Designing a nanobody against a glyoxalase-domain protein

How does a binder grip strands lined with flexible methionines, leucines and aromatic rings? Such a surface offers few side-chain hydrogen bonds to steer a partner into place. This is the problem posed by a site on our target, a glyoxalase/fosfomycin resistance/dioxygenase domain-containing protein. All structures and binding outcomes here are computed, not measured.

Target sequence: MQHLSNWIEIPVKDLPRAKKFYAQLFKAEFFDMKMGPLQYALFPTKDQYNSGALVQGDGYEPAQNGLLVYLNGGDDLNDILKQVKKSGGKVVMDKTFMGEEAGHVGIFIDTEGNRLGLQSMK

Starting nanobody (VHH): EVQLVESGGRLVRTGGSLRLSCAASGSTSSINRMGWFRQAPGKEREVVATIRMFTGSTWHADFVKGRFTISRDNAKNTVYLQMNSLKPEDTAVYYCAAIAVRFRKMYWGQGTQVTVSS

Predicted structure:
């Protein structure tokens, strides 16, 4: 198994607000799709795997409990955590060294109420 | 590479019932959701009902609630629209649609005409 995850969906309550937040964190230009009240904003990628979307619609409820996904923190996840604070999110675990093989981690709450992790080697 | 073929559209009287079918073929495992849309002459295409292919969870537009029901047959990759208590304003071409998020595409059928006479 090369990768555990093929696709990640992040539930949102206000898609424009969430798009702005995540675009600022990851410098993302989203691809939008909708079917009635169901709305997707797809993160940019050339790979059909290992990406995801922001999703607003019935059955997509943000949550701070349960599953915790560690997103790609880039070269240094602290750059993303600083942007979280500026963009209206909340940092709940500052950049923390986990060892030479695991690198660094951090945890934040997005503008929608989701709890997500970040991981980077530096 | 998803193909959608609708069937079942015809002339019915006001108050009558009709069931539309949409058969999906090709890369059907990639379909996240399917739905029915309709378009009356001179009007914009509007969503009628949707169904999540994984869970079977449904959504219906307010103007059809209590009258129309979307459903699916998992074994046949077919989605249905049961239309009851039909009104003349339901006259339209009905389109089946499918969204395959990972292909960044929305697929459409050719449409089936529903005509409701007084």
């Amino acid at each position: 198994m090369q990768h555990l995850s093929n696709w990640i969906e992040i539930p949102v309550k206000d898609l424009p607000r969430a798009k702005k937040f995540y675009a600022q964190l990851f410098k993302a230009e989203f691809f939008d799709m909708k079917m009635g009240p169901l709305q997707y904003a797809l993160f940019p990628t050339k790979d059909q795997y290992n990406s995801g979307a922001l999703v607003q619609g019935d059955g997509y409820e943000p949550a701070q409990n349960g599953l915790l996904v560690y997103l790609n923190g880039g070269d240094d996840l602290n750059d993303i955590l600083k942007q979280v604070k500026k963009s209206g999110g909340k940092v709940v675990m500052d950049k923390t060294f986990m060892g030479e093989e695991a690198g660094h981690v951090g945890i934040f709450i997005d503008t929608e109420g989701n709890r997500l992790g970040l991981q980077s080697m530096k | 590479e998803v193909q959608l073929v609708e069937s079942g559209g015809r002339l019915v009287r006001t108050g009558g019932s009709l069931r539309l079918s949409c058969a999906a073929s090709g890369s059907t495992s990639s379909i996240n959701r399917m739905g029915w849309f309709r378009q009356a002459p001179g009007k914009e295409r509007e969503v009628v009902a949707t169904i999540r292919m994984f869970t079977g969870s449904t959504w219906h537009a307010d103007f059809v609630k209590g009258r129309f029901t979307i459903s699916r047959d998992n074994a046949k990759n077919t989605v249905y629209l049961q239309m009851n208590s039909l009104k003349p304003e339901d006259t339209a071409v009905y389109y089946c649609a499918a969204i395959a998020v990972r292909f960044r595409k929305m697929y459409w059928g050719q449409g089936t005409q529903v005509t409701v006479s007084s």

Residues are numbered sequentially along each chain, not by an antibody scheme. In the starting model, binder Phe37, Thr50 and Met106 gather around target Met35, while binder Val47, Trp59 and Arg33 meet target Gly36, Pro37 and Leu38, respectively. The binder's third binding loop, CDR3, lays Ile99, Val101 and Arg104 across a patch that includes target Phe31, Met33, Tyr40 and Leu42. Each mutant is made from and compared with the running best, initially this design.

1. Problem: What happens when p.Arg102Asn puts a short, neutral amide in CDR3? Solution: The result is a large predicted loss. Binder Arg102 only grazes target Gln48, yet the asparagine mutant cannot be placed reliably on the target. That light contact does not explain so large an effect.

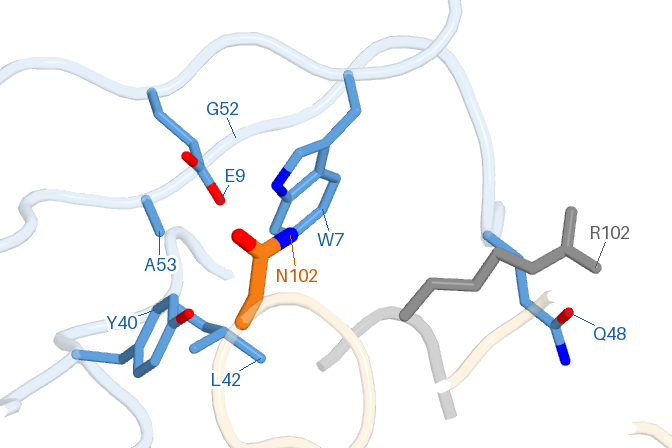
Close-up of p.Arg102Asn overlaid on the earlier pose, with the old side chain gray, the new one orange, and target residues including Trp7 and Gln48 blue. Throughout, dashed lines are the polar contacts of just the one model drawn; the text goes by what most predictions agree on, which may be fewer bonds.

2. Problem: How does an imidazole ring fare at the same position, in p.Arg102His? Solution: Predicted binding is essentially unchanged. Histidine rests against target Trp7 and hydrogen-bonds to the backbone of target Gln48, which arginine merely brushes. Added contacts need not mean a better design, and Arg102 stays.

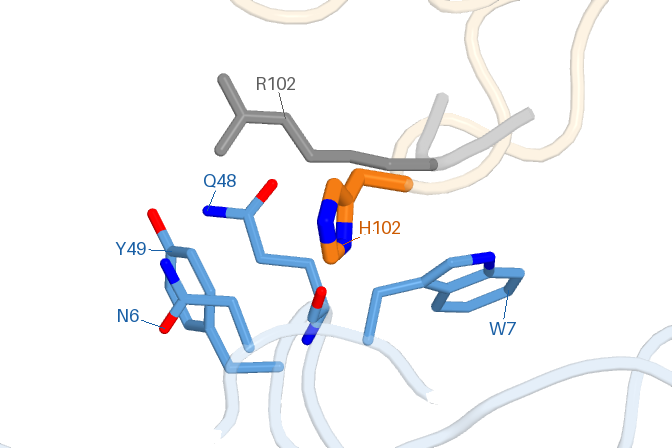
The p.Arg102His site with target Asn6, Trp7, Gln48 and Tyr49.

3. Problem: What follows when p.Arg104Met keeps a long side chain in CDR3 but removes its charge? Solution: A large predicted loss follows. Binder Arg104 lies against target Phe31 and Leu42 and hydrogen-bonds to the backbone of target Phe43. With methionine, no dependable binding arrangement emerges, perhaps because it can mimic arginine's hydrocarbon stem but cannot donate that bond.

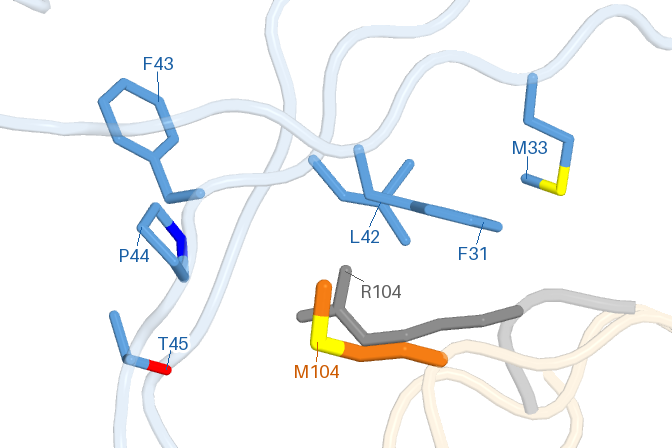
The p.Arg104Met site with target Phe31, Leu42 and Phe43.

4. Problem: How does CDR3 respond to the short, branched side chain of p.Lys105Val? Solution: This mutant suffers a large predicted loss. Binder Lys105 scarcely reaches target Met33, but with valine the binder's placement becomes uncertain. The contacts give little explanation, though branching next to the backbone might alter the loop's shape.

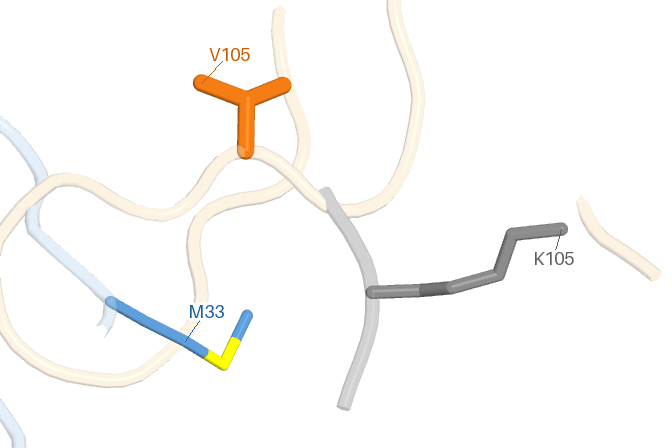
An overlay of p.Lys105Val on the earlier pose, beside target Met33.

5. Problem: What does an added methyl group do in CDR2, through p.Ser57Thr? Solution: The prediction hardly moves. Neither serine nor threonine keeps steady contact with the target, so this conservative mutation probably has little to act on. Binder Ser57 is retained.

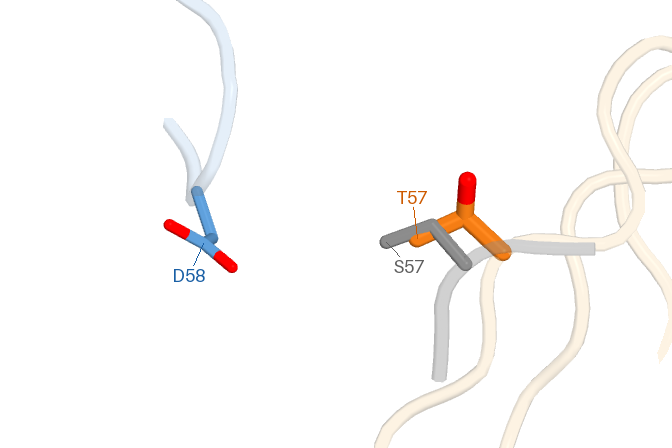
The p.Ser57Thr site with target Asp58.

6. Problem: What comes of an aromatic ring with a polar tip, in p.Arg104Tyr? Solution: It brings a large predicted loss. Arginine's packing against target Phe31 and Leu42 and its bond to target Phe43 give way to an unresolved binding mode. Tyrosine can donate a hydrogen bond, but its rigid ring may not offer the required geometry.

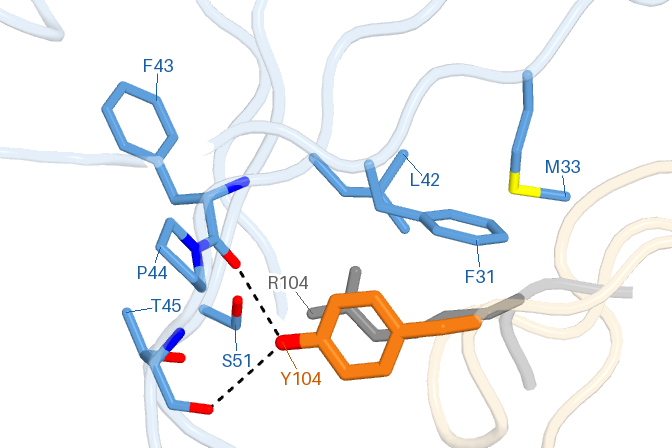
A view of p.Arg104Tyr among target Phe31, Leu42, Phe43 and Pro44.

7. Problem: What happens when p.Phe103Gly removes a CDR3 side chain altogether? Solution: The predicted loss is large. Binder Phe103 only skims target Gln48, yet the glycine mutant has no trustworthy position on the target. The ring may support the loop, or glycine may make it too flexible; direct contact does not account for the result.

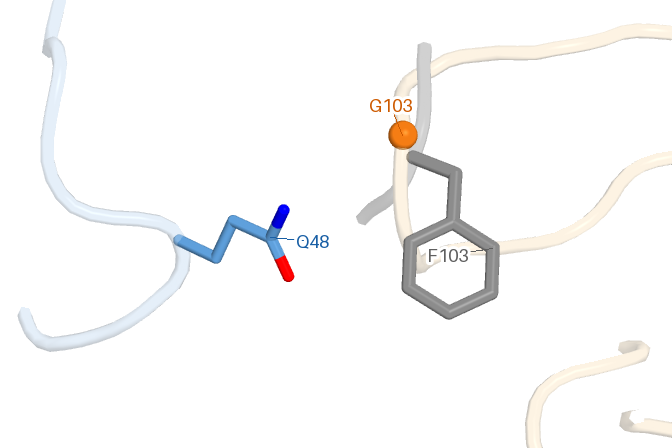
An overlay of p.Phe103Gly on the earlier pose, beside target Gln48.

8. Problem: What is the effect of p.Ile99Met, which trades a branched hydrophobic side chain in CDR3 for an unbranched one? Solution: It gives a large predicted gain and becomes the running best. Isoleucine contacts target Met33, Met35 and Tyr40; methionine keeps these and adds target Lys34. Its longer, more flexible chain plausibly fits more closely along this strand.

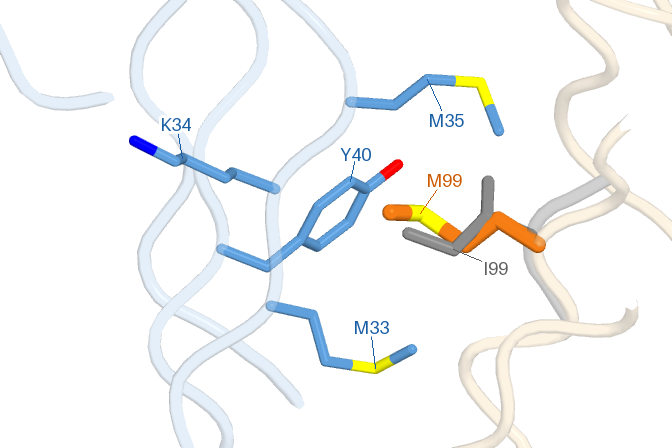
The p.Ile99Met site with target Met33, Lys34, Met35 and Tyr40.

9. Problem: How does leucine compare there, in p.Met99Leu? Solution: The mutant shows a predicted loss, so Met99 stays. Leucine still meets target Met33, Met35 and Tyr40 but misses Lys34, and binder Val101 loses its packing against target Tyr40. Shape and reach appear to matter beyond hydrophobicity alone.

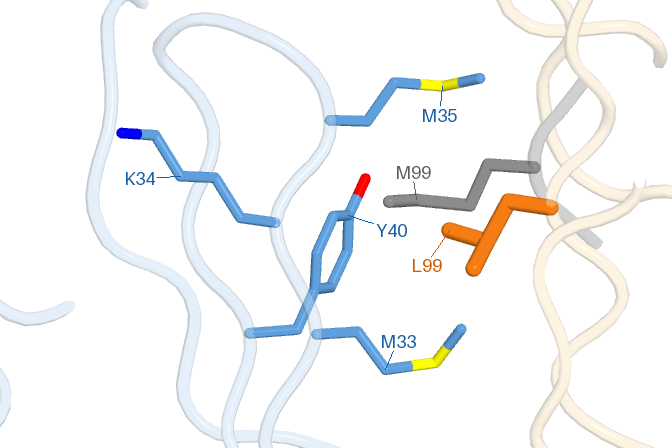
A view of p.Met99Leu beside target Met33, Lys34, Met35 and Tyr40.

10. Problem: What does p.Arg52Asn do by shortening and neutralizing a CDR2 side chain? Solution: It yields a predicted gain and is carried forward. Binder Arg52, hydrogen-bonded to target Tyr60 in the starting model, only brushes target Asp58 and Tyr60 in the running best. Asparagine makes no steady target contact, but binder Met106 now reaches target Met33. The benefit may therefore be indirect, arising from how the binder settles.

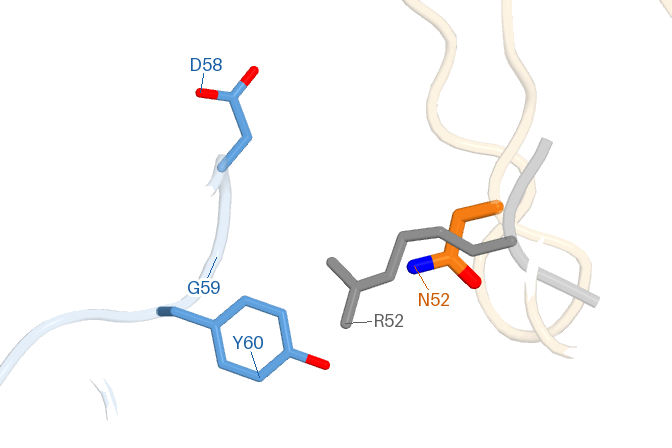
The p.Arg52Asn site with target Asp58, Gly59 and Tyr60.

11. Problem: How does a small hydrophobic residue fare in CDR1, with p.Arg33Val? Solution: Predicted binding stays about level, and the mutation is not kept. Valine preserves arginine's contact with target Leu38 and adds target Met35. Touching that leucine evidently does not require a long, charged side chain.

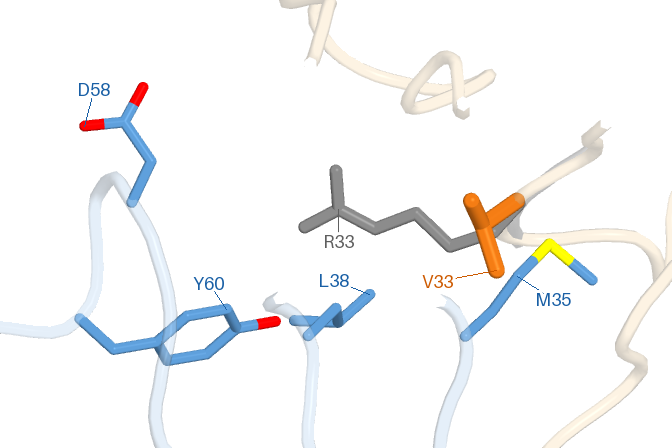
A view of p.Arg33Val with target Met35, Leu38, Asp58 and Tyr60.

12. Problem: With binder Asn52 in place, what does the reversion p.Met99Ile do? Solution: It produces a predicted loss. Isoleucine holds target Met33, Met35 and Tyr40 but, like leucine, misses Lys34. Binder Met106 also leaves target Met33, and a hydrogen bond that the running best makes from binder Asn32 to target Tyr40 disappears. Methionine's reach again seems useful.

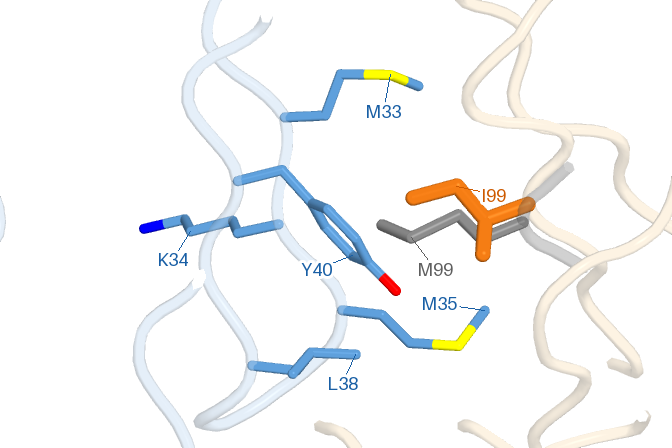
The p.Met99Ile site among target Met33, Lys34, Met35 and Tyr40.

13. Problem: What happens when p.Gly35Tyr adds an aromatic side chain to CDR1? Solution: A large predicted loss results. Binder Gly35 lies just within reach of target Met35, and the tyrosine mutant finds no convincing fit. The ring probably crowds the space used by that methionine or by neighboring binder residues.

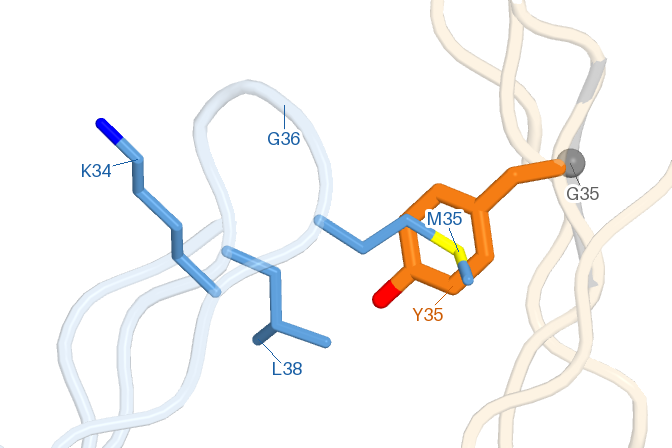
An overlay of p.Gly35Tyr on the earlier pose, with target Lys34, Met35, Gly36 and Leu38.

14. Problem: What does reversing a CDR1 charge do, in p.Arg33Asp? Solution: The outcome is a predicted loss. Aspartate keeps the contact with target Leu38 and gains a hydrogen bond to target Tyr40, while binder Asn32 loses its bond to that tyrosine and binder Met106 parts from target Met33. A negative charge may be costly beside this largely hydrophobic patch.

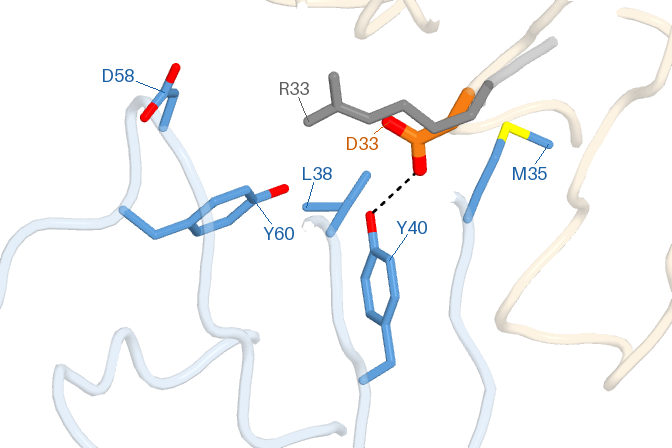
The p.Arg33Asp site with target Leu38, Tyr40 and Asp58.

15. Problem: How does a neutral aromatic residue compare, in p.Arg33Tyr? Solution: There is no appreciable predicted change, and the running best stands. Tyrosine retains target Leu38 and both packs against and hydrogen-bonds to target Tyr40. The same binder Asn32 and Met106 contacts vanish as with aspartate, so their absence alone is unlikely to explain aspartate's result.

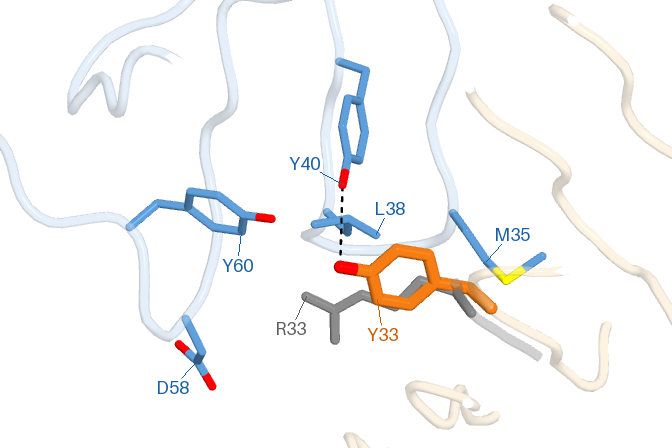
A view of p.Arg33Tyr beside target Met35, Leu38 and Tyr40.

16. Problem: What does a phenol ring bring to CDR3, through p.Arg102Tyr? Solution: The prediction is about even, so Arg102 remains. In the running best, this arginine now rests on target Trp7, and tyrosine does likewise. Together with the histidine and asparagine mutants, this suggests that a sizable flat group matters more here than charge.

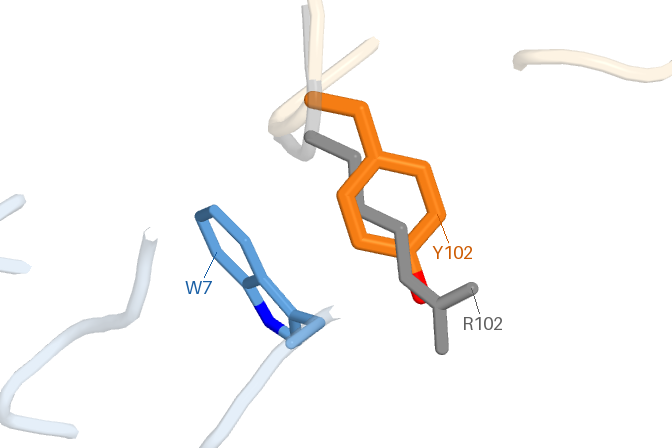
The p.Arg102Tyr site with target Trp7.

17. Problem: What follows from placing a branched hydrocarbon in CDR3 with p.Arg104Leu? Solution: The mutant incurs a large predicted loss. Arginine spans target Phe31 and Leu42 and bonds to the Phe43 backbone, whereas leucine leaves the complex poorly defined. Like methionine and tyrosine, it lacks the charged, hydrogen-donating tip that this position seems to need.

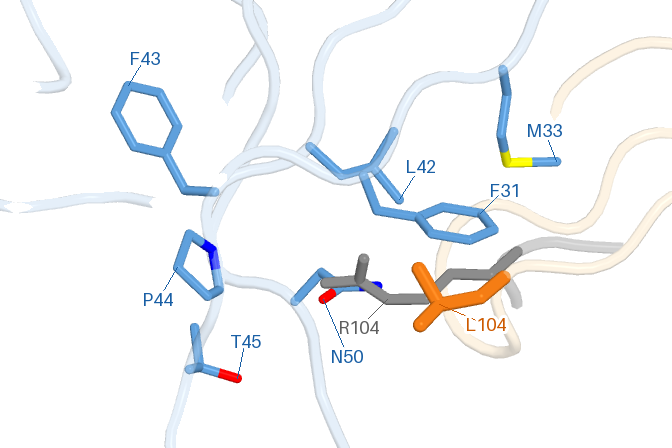
A view of p.Arg104Leu with target Phe31, Leu42 and Phe43.

18. Problem: How does a small amide fare in CDR1, with p.Arg33Asn? Solution: A predicted gain makes this the running best. Asparagine contacts target Leu38 just as arginine does, and binder Asn32 loses its hydrogen bond to target Tyr40, so the contacts do not explain the improvement. The contrast with similarly sized aspartate suggests that a neutral amide suits this spot better than a carboxylate.

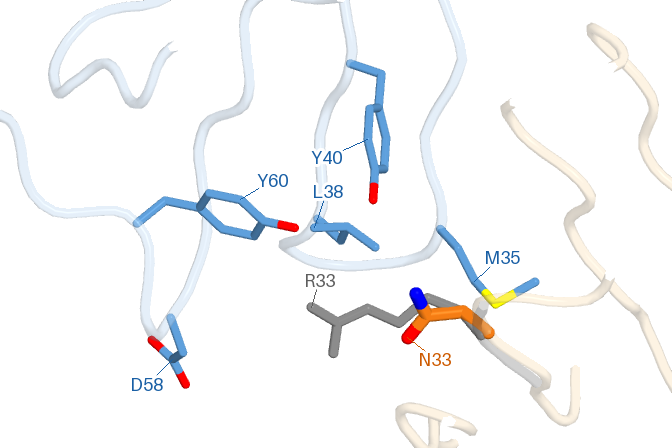
The p.Arg33Asn site with target Met35, Leu38 and Tyr40.

19. Problem: With binder Asn33 in place, what does the reversion p.Asn52Arg do? Solution: Predicted binding is much the same, and Asn52 stays. Where asparagine has no steady contact, arginine meets target Leu38 and hydrogen-bonds to the backbone of target Asp58. Binder Asn32 regains its bond to target Tyr40, and binder Asn33 and Phe103 pack against target Met35 and Gln48, respectively. The earlier preference for Asn52 may thus depend on what occupies binder position 33.

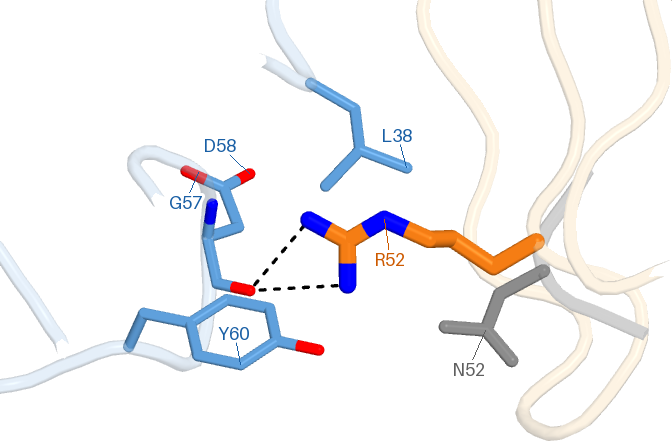
A view of p.Asn52Arg with target Leu38, Gly57, Asp58 and Tyr60.

The best design overall is mutant 18, which carries p.Arg33Asn, p.Arg52Asn and p.Ile99Met. It shows a large predicted gain over the start, and its interface is modelled with moderate confidence.

Final sequence: EVQLVESGGRLVRTGGSLRLSCAASGSTSSINNMGWFRQAPGKEREVVATINMFTGSTWHADFVKGRFTISRDNAKNTVYLQMNSLKPEDTAVYYCAAMAVRFRKMYWGQGTQVTVSS

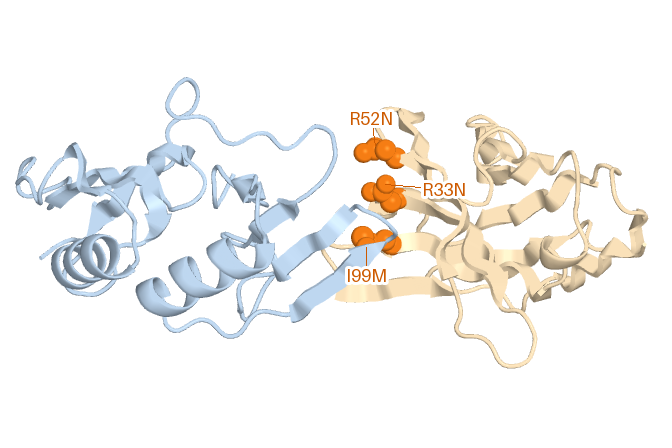
The whole final complex, with the target pale blue, the binder pale orange and the side chains that differ from the start as orange spheres.

What does this target want from a binder? The predictions favor close hydrophobic cover over its strands. At binder position 99 they prefer long, unbranched methionine, which touches target Met33, Lys34, Met35 and Tyr40, to isoleucine or leucine. At binder position 104 they favor arginine, which combines packing against target Phe31 and Leu42 with a hydrogen bond to the Phe43 backbone. Binder Phe37, Val47, Thr50, Trp59, Val101 and Met106 supply further packing, although no mutant tests them.

Elsewhere on the binder there is more latitude. Position 102, beside target Trp7, accepts arginine, histidine or tyrosine, but not asparagine. Position 33, beside target Leu38, does best with asparagine, tolerates arginine, valine and tyrosine, and fares worse with aspartate. Asparagine at position 52 is preferred alongside Arg33, but is about level with arginine alongside Asn33.

The predictions argue against putting a bulky ring at binder Gly35, stripping binder Phe103 to glycine or replacing binder Lys105 with valine, even though these residues hardly touch the target. They also give no reason to chase extra hydrogen bonds for their own sake, since mutants that add them at binder positions 33, 52 and 102 show no predicted gain.